# Shaping a minibinder for a Streptomyces cyclic nucleotide-binding domain-containing protein

Target sequence: MIRADYALSDNPVVLREQVRVNLRKADLLTLCYSCFGGDLRLTVNEVDFSIVTGGGVQILDFAVEFYTAGRAIASGKNAKIEFAGMADEIYLVLSGAAVTVSCSYADGDAQIPKEEVVAVSREFLRKVLADLESRYPDLKKNENVKKMHYWA

Starting binder, 67 residues: FKLDLPAKTVEELREKLEEELEYVRENPVDYEEIRKQLRGYFKGAGGSITPEKREAVFEFVRRVSEQ

Computed backbone of the complex, before any changes:
């Protein structure tokens, strides 16, 4: 079972570049790299893949990369989730109807149904988009963000 | 556009990034190429990434988008 959750940072140091961004017009590169720093809480069958650094994970970027990895898995391909701003990686290796999840920054792996990876990756992106638009209403007017809603 | 040098100091990184910003201003580079170069930079730098260096790169990204 995948448990994926996050917390957006309120730390002014983490938000330094984000407050200078025009969220209504920003492109995807800026939204993924320069915005929405936070902590990731991720477990897969009790194996802990969380990254809790006080805002070091670019949360929207992770949501996009996780969704993209889920699409790759759905199409019968292995996937890799890369994090913006750090060297860490999560590996998704398809074997029949199961996916083995491991990473570059913690010990252990876990095996889960591929349908769960596909479903959770889509649900996580939808949740992040809804939460970000609620917290930052200008994102509702951003064409790059609007496009992501059609991906699900 | 190349972000192929692990900078030794944040000041050296900022100087390089100013050069690349001017390059991109005159030679537009698509989003996927910039993303690829950024990914290569962070993978190459590994444990030498500091908050100041991350901030410099994030500022660069914002400024590229503002052009």
């Amino acid at each position: 079972m995948i448990r994926a959750d996050y917390a957006l940072s309120d730390n002014p140091v983490v938000l330094r570049e984000q407050v200078r961004v025009n969220l209504r017009k920003a492109d995807l590169l800026t939204l993924c790299y320069s915005c929405f720093g936070g902590d990731l809480r991720l477990t897969v069958n009790e194996v802990d893949f969380s990254i809790v650094t006080g805002g070091g994970v670019q949360i929207l970027d992770f949501a996009v990369e996780f969704y993209t990895a889920g699409r790759a898995i759905a199409s019968g391909k292995n996937a890799k989730i890369e994090f913006a701003g750090m060297a860490d990686e999560i590996y998704l290796v398809l074997s029949g109807a199961a996916v083995t999840v491991s990473c570059s920054y913690a010990d252990g792996d876990a095996q889960i149904p591929k349908e769960e990876v596909v479903a959770v990756s889509r649900e996580f992106l939808r949740k992040v988009l809804a939460d970000l638009e609620s917290r930052y209403p200008d994102l509702k007017k951003n064409e790059n963000v609007k496009k992501m809603h059609y991906w699900a | 556009f190349k972000l192929d040098l692990p900078a030794k100091t944040v000041e050296e990184l900022r100087e390089k990034l100013e050069e690349e910003l001017e390059y991109v201003r005159e030679n537009p580079v698509d989003y996927e190429e910039i993303r690829k170069q950024l990914r290569g930079y962070f993978k190459g730098a590994g444990g030498s990434i500091t908050p100041e260096k991350r901030e410099a790169v994030f500022e660069f990204v914002r400024r590229v988008s503002e052009q």

The site on this Streptomyces protein includes acidic residues (Glu17, Asp27, Asp61, Glu65, Glu82, Glu89), basic ones (Arg16, Arg20, Lys80) and uncharged surfaces around Leu29, Tyr33 and the Gly85–Met86 loop. The binder faces it with its second and third helices.

All structures and binding outcomes here are computed predictions, not laboratory measurements. Each candidate is made from, and compared with, the current lead, the best design so far.

## 1. R35D

Problem: Is R35D likely to make the starting binder stickier toward the target?

Solution: No, likely far less sticky. Binder Arg35, in helix 2, forms salt bridges with target Asp61 and Glu65, and the candidate has no reliable docked structure. In this sequence, replacing that attraction with a like charge may remove a needed anchor. The starting design stays.

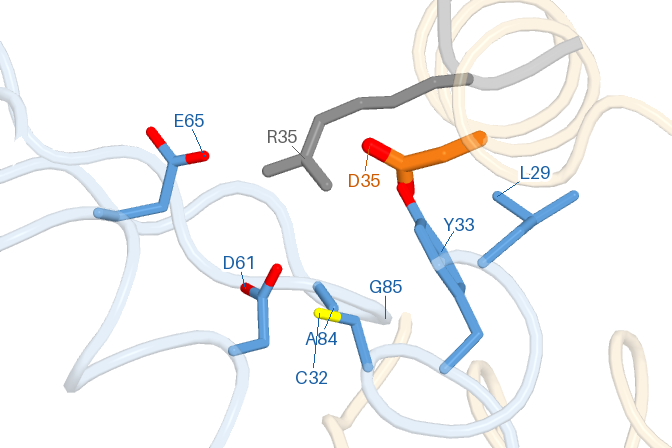
R35D laid onto the earlier pose near target Tyr33, Asp61 and Glu65, with the old side chain gray, the new one orange and target residues blue. Here and below, any dashes link polar atoms that lie close in one sampled model; the text goes by what most predictions agree on, which may be fewer bonds.

## 2. F58V

Problem: If we swap in F58V, does the binder hold onto the target any differently?

Solution: Yes, its predicted hold is much weaker. Binder Phe58, in helix 3, rests against target Tyr33, Ser34, Gln58 and Gly85, with a backbone hydrogen bond to Ser34. Valine is probably too short to span this surface, and no convincing complex emerges. Phe58 stays.

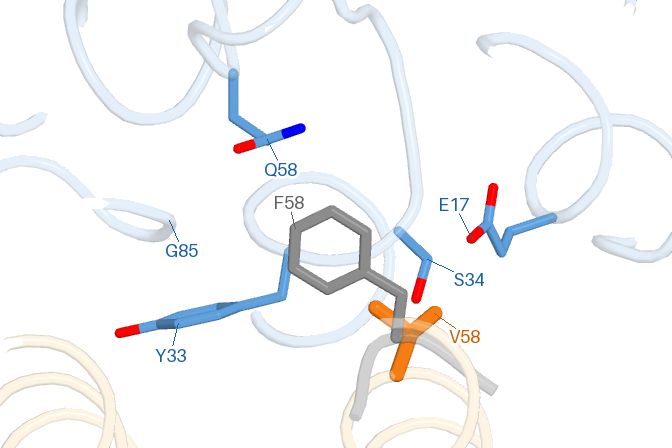
F58V beside target Tyr33, Ser34, Gln58 and Gly85.

## 3. Y31K

Problem: Does Y31K damage binding to the target?

Solution: It doesn't; predicted binding improves. In helix 2, binder Tyr31 lies against target Leu28 and Leu29. Lysine instead lies along target Asp27 and forms a salt bridge with it, so charge pairing seems worth more here than the ring's hydrophobic contact. This candidate becomes the current lead.

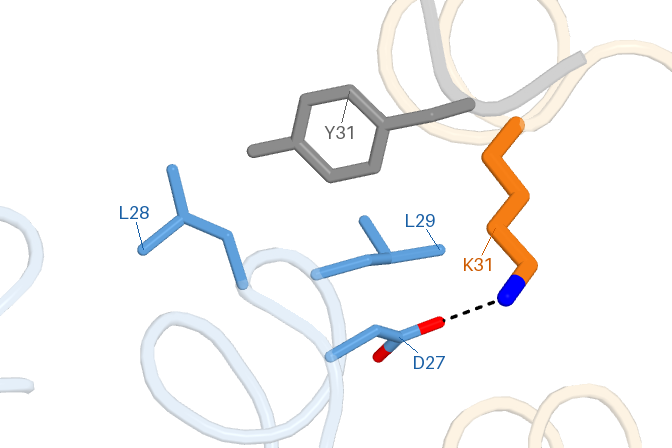
Y31K beside target Asp27, Leu28 and Leu29.

## 4. R25L

Problem: Is R25L likely to make the binder stickier?

Solution: No, likely less sticky. Neither arginine nor leucine at this helix 1 position keeps contact with the target, yet binder Ile34 loses its packing against target Leu29. The effect appears indirect, and the contacts do not reveal its cause. Arg25 stays.

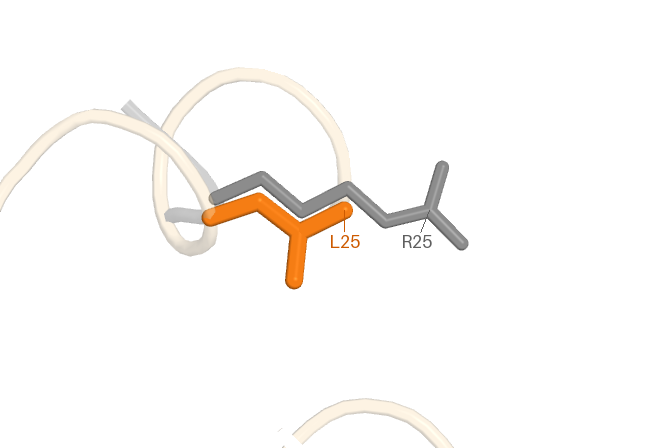
R25L, with no target residue close enough to draw.

## 5. L38I/F42S/G46Y/F58Y

Problem: Does the binder hold on any differently with L38I/F42S/G46Y/F58Y?

Solution: Yes, it is predicted to lose much of its hold, with no dependable pose. In the current lead, binder Leu38, Phe42 and Phe58 all press on target Tyr33, while Gly46, in a loop, grazes target Ala87. The mutations reshape position 38, remove the ring at 42, add bulk at 46 and add a hydroxyl at 58. Together they may disrupt the hydrophobic cluster, but none can be singled out, and none is kept.

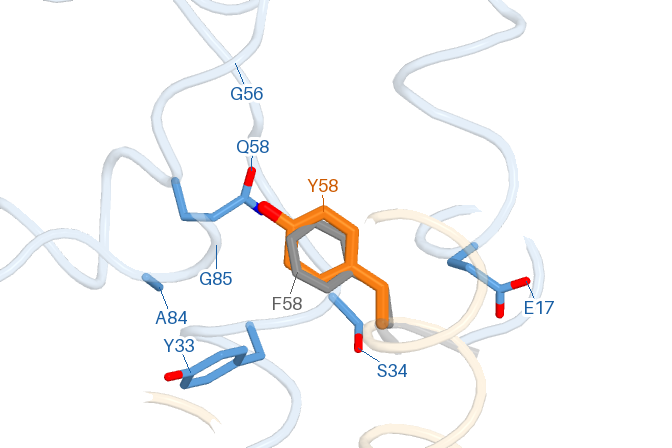
F58Y laid onto the earlier pose near target Tyr33, Ser34, Gln58 and Gly85.

## 6. E59G

Problem: Does E59G harm binding?

Solution: It doesn't; predicted binding is about the same. Binder Glu59, in helix 3, touches target Glu17 despite their like charges, whereas glycine hardly reaches it. Relief from repulsion may be offset by lost packing or by glycine's poor fit in helices. The current lead stands.

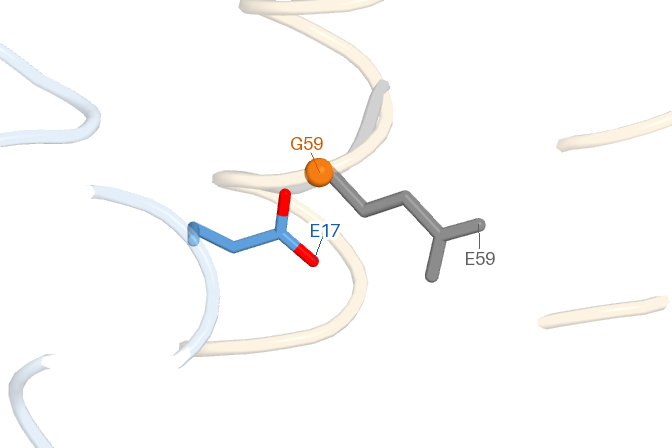
E59G beside target Glu17.

## 7. P6A/I49V/E55S/E59D

Problem: Is P6A/I49V/E55S/E59D likely to make the binder stickier?

Solution: No, likely about unchanged. In the binder's loops, position 6 has no lasting target contact either way, and Val49 loses Ile49's faint touch on target Gly85. In helix 3, Glu55 lies against target Arg16 and near Glu17; Ser55 instead hydrogen-bonds to Glu17. Binder Asp59 keeps a negative charge near that same glutamate, and binder Arg62 loses its salt bridge to it. Gains and losses may cancel. The candidate is set aside.

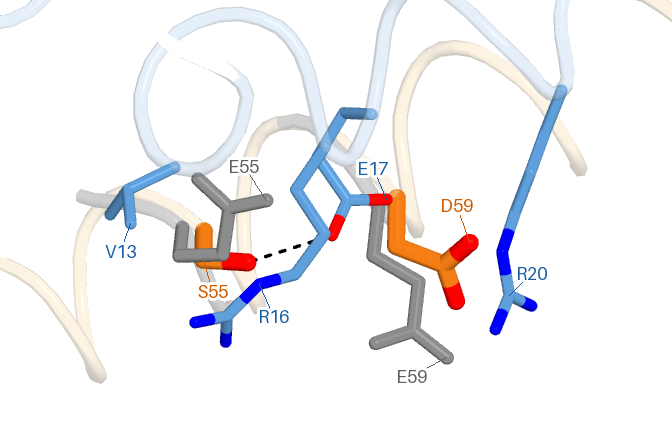
E55S and E59D near target Arg16, Glu17 and Arg20.

## 8. L38F

Problem: If we swap in L38F, does the binder's hold change?

Solution: Yes, the modelled hold is far weaker. Binder Leu38, in helix 2, sits against target Tyr33, and phenylalanine leaves no trustworthy docking. Both are hydrophobic, so shape is the likely issue: a larger, rigid ring may crowd the tyrosine. Leu38 stays.

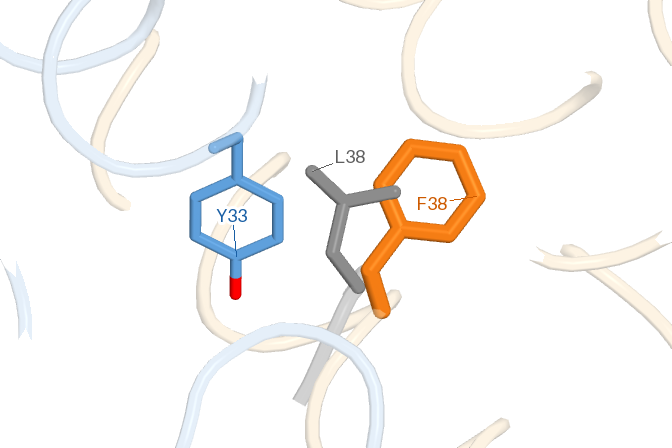
L38F beside target Tyr33.

## 9. F42L

Problem: Does F42L damage binding?

Solution: It does; predicted binding suffers greatly. Binder Phe42, in helix 2, covers target Tyr33, Gly85 and Met86, and with leucine the complex cannot be placed confidently. Glycine leaves backbone exposed, which a broad, flat ring probably covers better than a smaller, branched side chain. Phe42 stays.

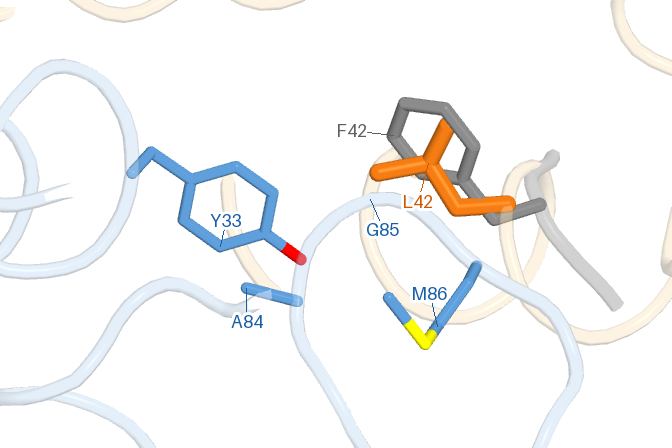
F42L laid onto the earlier pose near target Tyr33, Gly85 and Met86.

## 10. R35D

Problem: Is R35D likely to make the current lead, which carries Y31K, stickier?

Solution: Yes, likely stickier. Here binder Arg35 touches target Leu29 and pairs with Glu65, but not Asp61. Asp35 keeps the Leu29 contact and packs against target Tyr33, making hydrogen bonds to it that include a backbone one. Meanwhile, binder Arg39 gains contact with target Glu65 and gives up its salt bridge to Glu82.

Only Y31K separates this candidate from candidate 1, so the mutation's effect depends on its neighbour. Perhaps Lys31 supplies an anchor that makes Arg35 dispensable, or steadies Asp35 one helical turn away. This becomes the current lead.

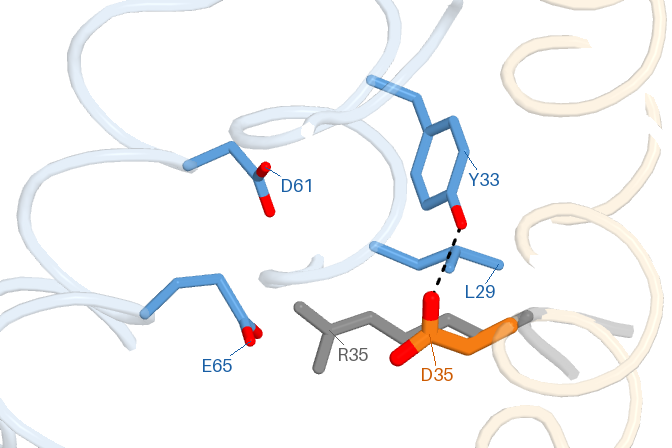
R35D near target Leu29, Tyr33, Asp61 and Glu65.

## 11. K36R

Problem: Does the binder hold on any differently with K36R?

Solution: Not really; the prediction is much as before. This helix 2 position keeps its positive charge, and neither side chain steadily engages the target, so little change is unsurprising. Lys36 stays.

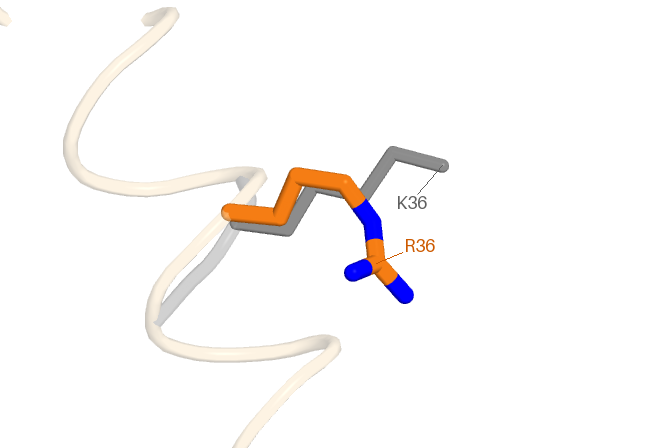
K36R, with no target residue within drawing range.

## 12. Y41F/A45L/P51D/K53V

Problem: Does Y41F/A45L/P51D/K53V damage binding?

Solution: It doesn't; predicted binding improves. Binder positions 41 and 45, in helix 2, and 51 and 53, in helix 3, make no lasting target contact before or after. Elsewhere, binder Phe58 gains contact with target Glu17, and binder Arg54 stops packing against target Gly85. The more hydrophobic residues at 41, 45 and 53 might adjust how the helices sit, but no single mutation can be credited. All four enter the current lead.

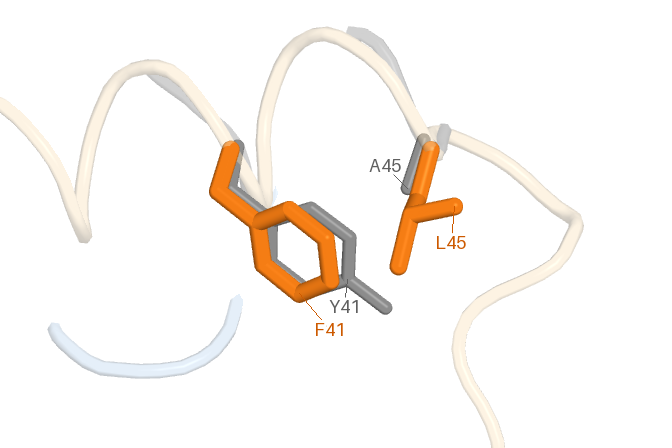
Y41F and A45L, with no target residue near enough to show.

## 13. F1H

Problem: Is F1H likely to make the binder stickier?

Solution: No, likely far less sticky. The binder's first residue, in a loop, has no steady target contact in either form. Even so, binder Lys31, Ile34 and Phe42 lose their packing on target Asp27, Leu29 and Met86, respectively. Phe1 may support the binder's own fold, though the contacts cannot establish this. It stays.

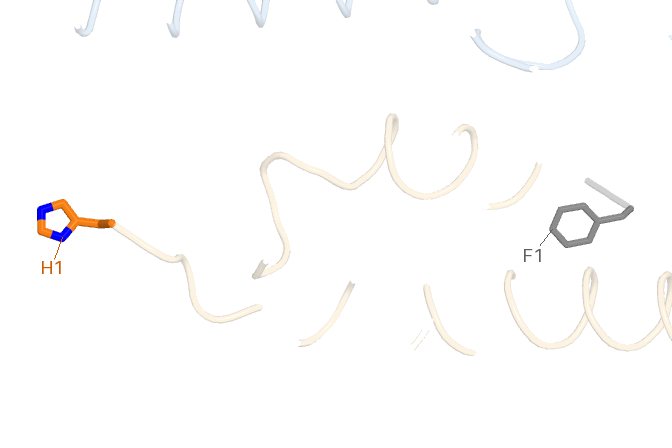
F1H with the old binder laid onto the new pose and no target residue close enough to draw.

## 14. I34Y/R39H/K43N/E59H

Problem: If we swap in I34Y/R39H/K43N/E59H, does the binder's hold change?

Solution: Yes, its predicted hold drops sharply, and no reliable pose remains. In the current lead, binder Ile34 touches target Leu29 and binder Glu59 touches target Glu17. Along helix 2, Arg39 forms salt bridges with target Asp61 and Glu65, and Lys43 with target Glu82 and Glu89. Shorter, largely neutral histidine and asparagine would poorly replace those pairings, and Tyr34 may add crowding. The individual effects are unresolved, and the set is dropped.

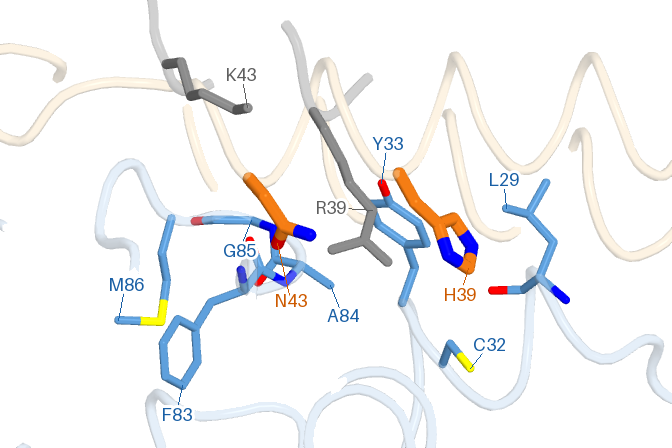
R39H and K43N laid onto the earlier pose near target Tyr33, Phe83, Gly85 and Met86.

## 15. S48R

Problem: Does S48R harm binding?

Solution: It doesn't; predicted binding is roughly stable. Neither serine nor arginine at this binder loop position settles against the target, so the added charge apparently finds no partner. Ser48 stays.

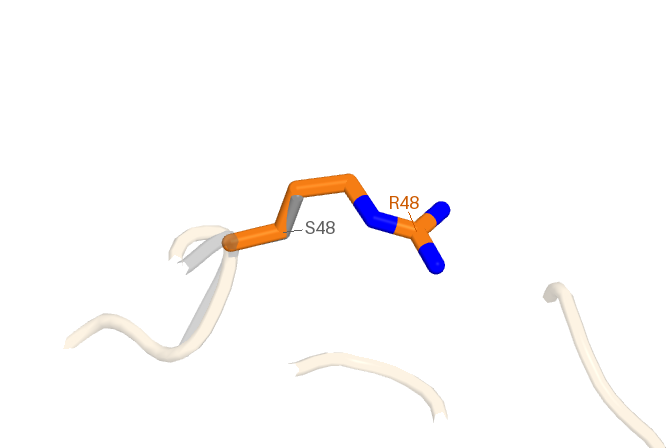
S48R, with no target residue close enough to show.

## 16. D35R

Problem: Is D35R likely to make the binder stickier?

Solution: No, likely less sticky. Binder Arg35 regains salt bridges with target Asp61 and Glu65 and still touches Leu29, but loses Asp35's packing and hydrogen bonds with target Tyr33. Binder Phe42 and Lys43 also lose packing on target Met86 and Glu89, respectively. With binder Arg39 already pairing with Asp61 and Glu65 in the current lead, another arginine may offer less than it costs. Asp35 stays.

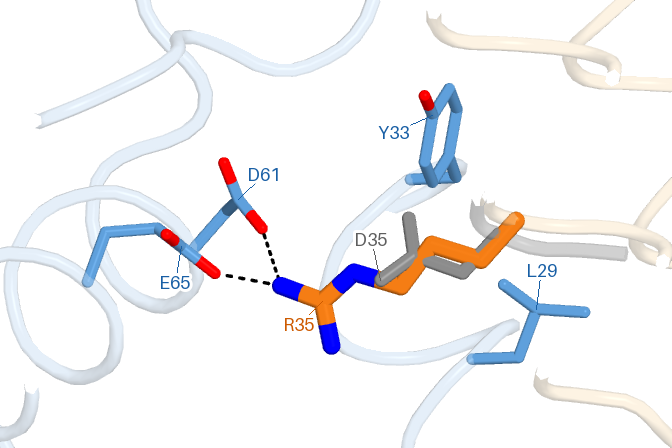
D35R near target Leu29, Tyr33, Asp61 and Glu65.

## 17. D35M/K43R/F58Y/R62Y

Problem: Does the binder hold on any differently with D35M/K43R/F58Y/R62Y?

Solution: Yes, it is predicted to hold far less well, with no convincing docking. Methionine cannot reproduce binder Asp35's polar side-chain interactions beside target Tyr33. K43R keeps the charge but changes the shape facing target Glu82 and Glu89, and F58Y adds a hydroxyl to a closely packed ring. R62Y, in helix 3, removes the charge that pairs with target Glu17. Any of these could contribute, and none is kept.

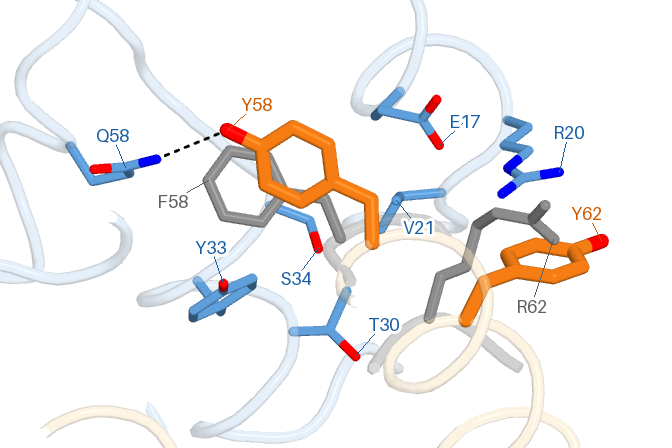
F58Y and R62Y near target Glu17, Arg20, Val21, Tyr33 and Ser34.

## The best design

The best design is candidate 12, which carries Y31K/R35D/Y41F/A45L/P51D/K53V. It is predicted to bind far better than the starting binder, with a confidently modelled interface.

Final sequence: FKLDLPAKTVEELREKLEEELEYVRENPVDKEEIDKQLRGFFKGLGGSITDEVREAVFEFVRRVSEQ

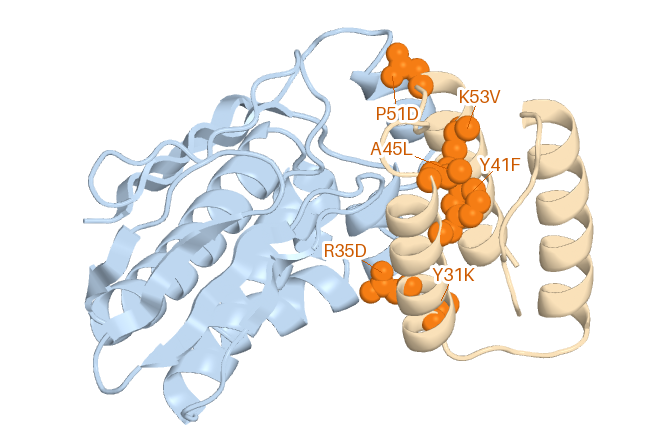
The whole final complex, with the target pale blue, the binder pale orange and side chains that differ from the start as orange spheres.

## What this target wants from a binder

The predictions favor a closely fitted hydrophobic centre: binder Leu38 against target Tyr33, Phe42 over target Gly85 and Met86, and Phe58 across target Tyr33, Ser34 and Gly85. Avoid phenylalanine at 38 and smaller side chains at 42 or 58. Binder Ile34 and Val61 extend this packing to target Leu29.

Around that centre, they favor positive side chains facing target acids. Binder Lys31 pairs with Asp27, Arg39 with Asp61 and Glu65, Lys43 with Glu82 and Glu89, and Arg62 with Glu17, although only position 31 is tested alone. At binder position 35, they favor aspartate hydrogen-bonding to target Tyr33 when Lys31 is present; with Tyr31, arginine is preferred.

Binder positions 36, 48 and 59 tolerate the substitutions tried without a predicted gain. Lack of target contact does not make a position free to change, however: the predictions favor keeping Phe1 and Arg25, and retaining Phe41, Leu45, Asp51 and Val53 as a group.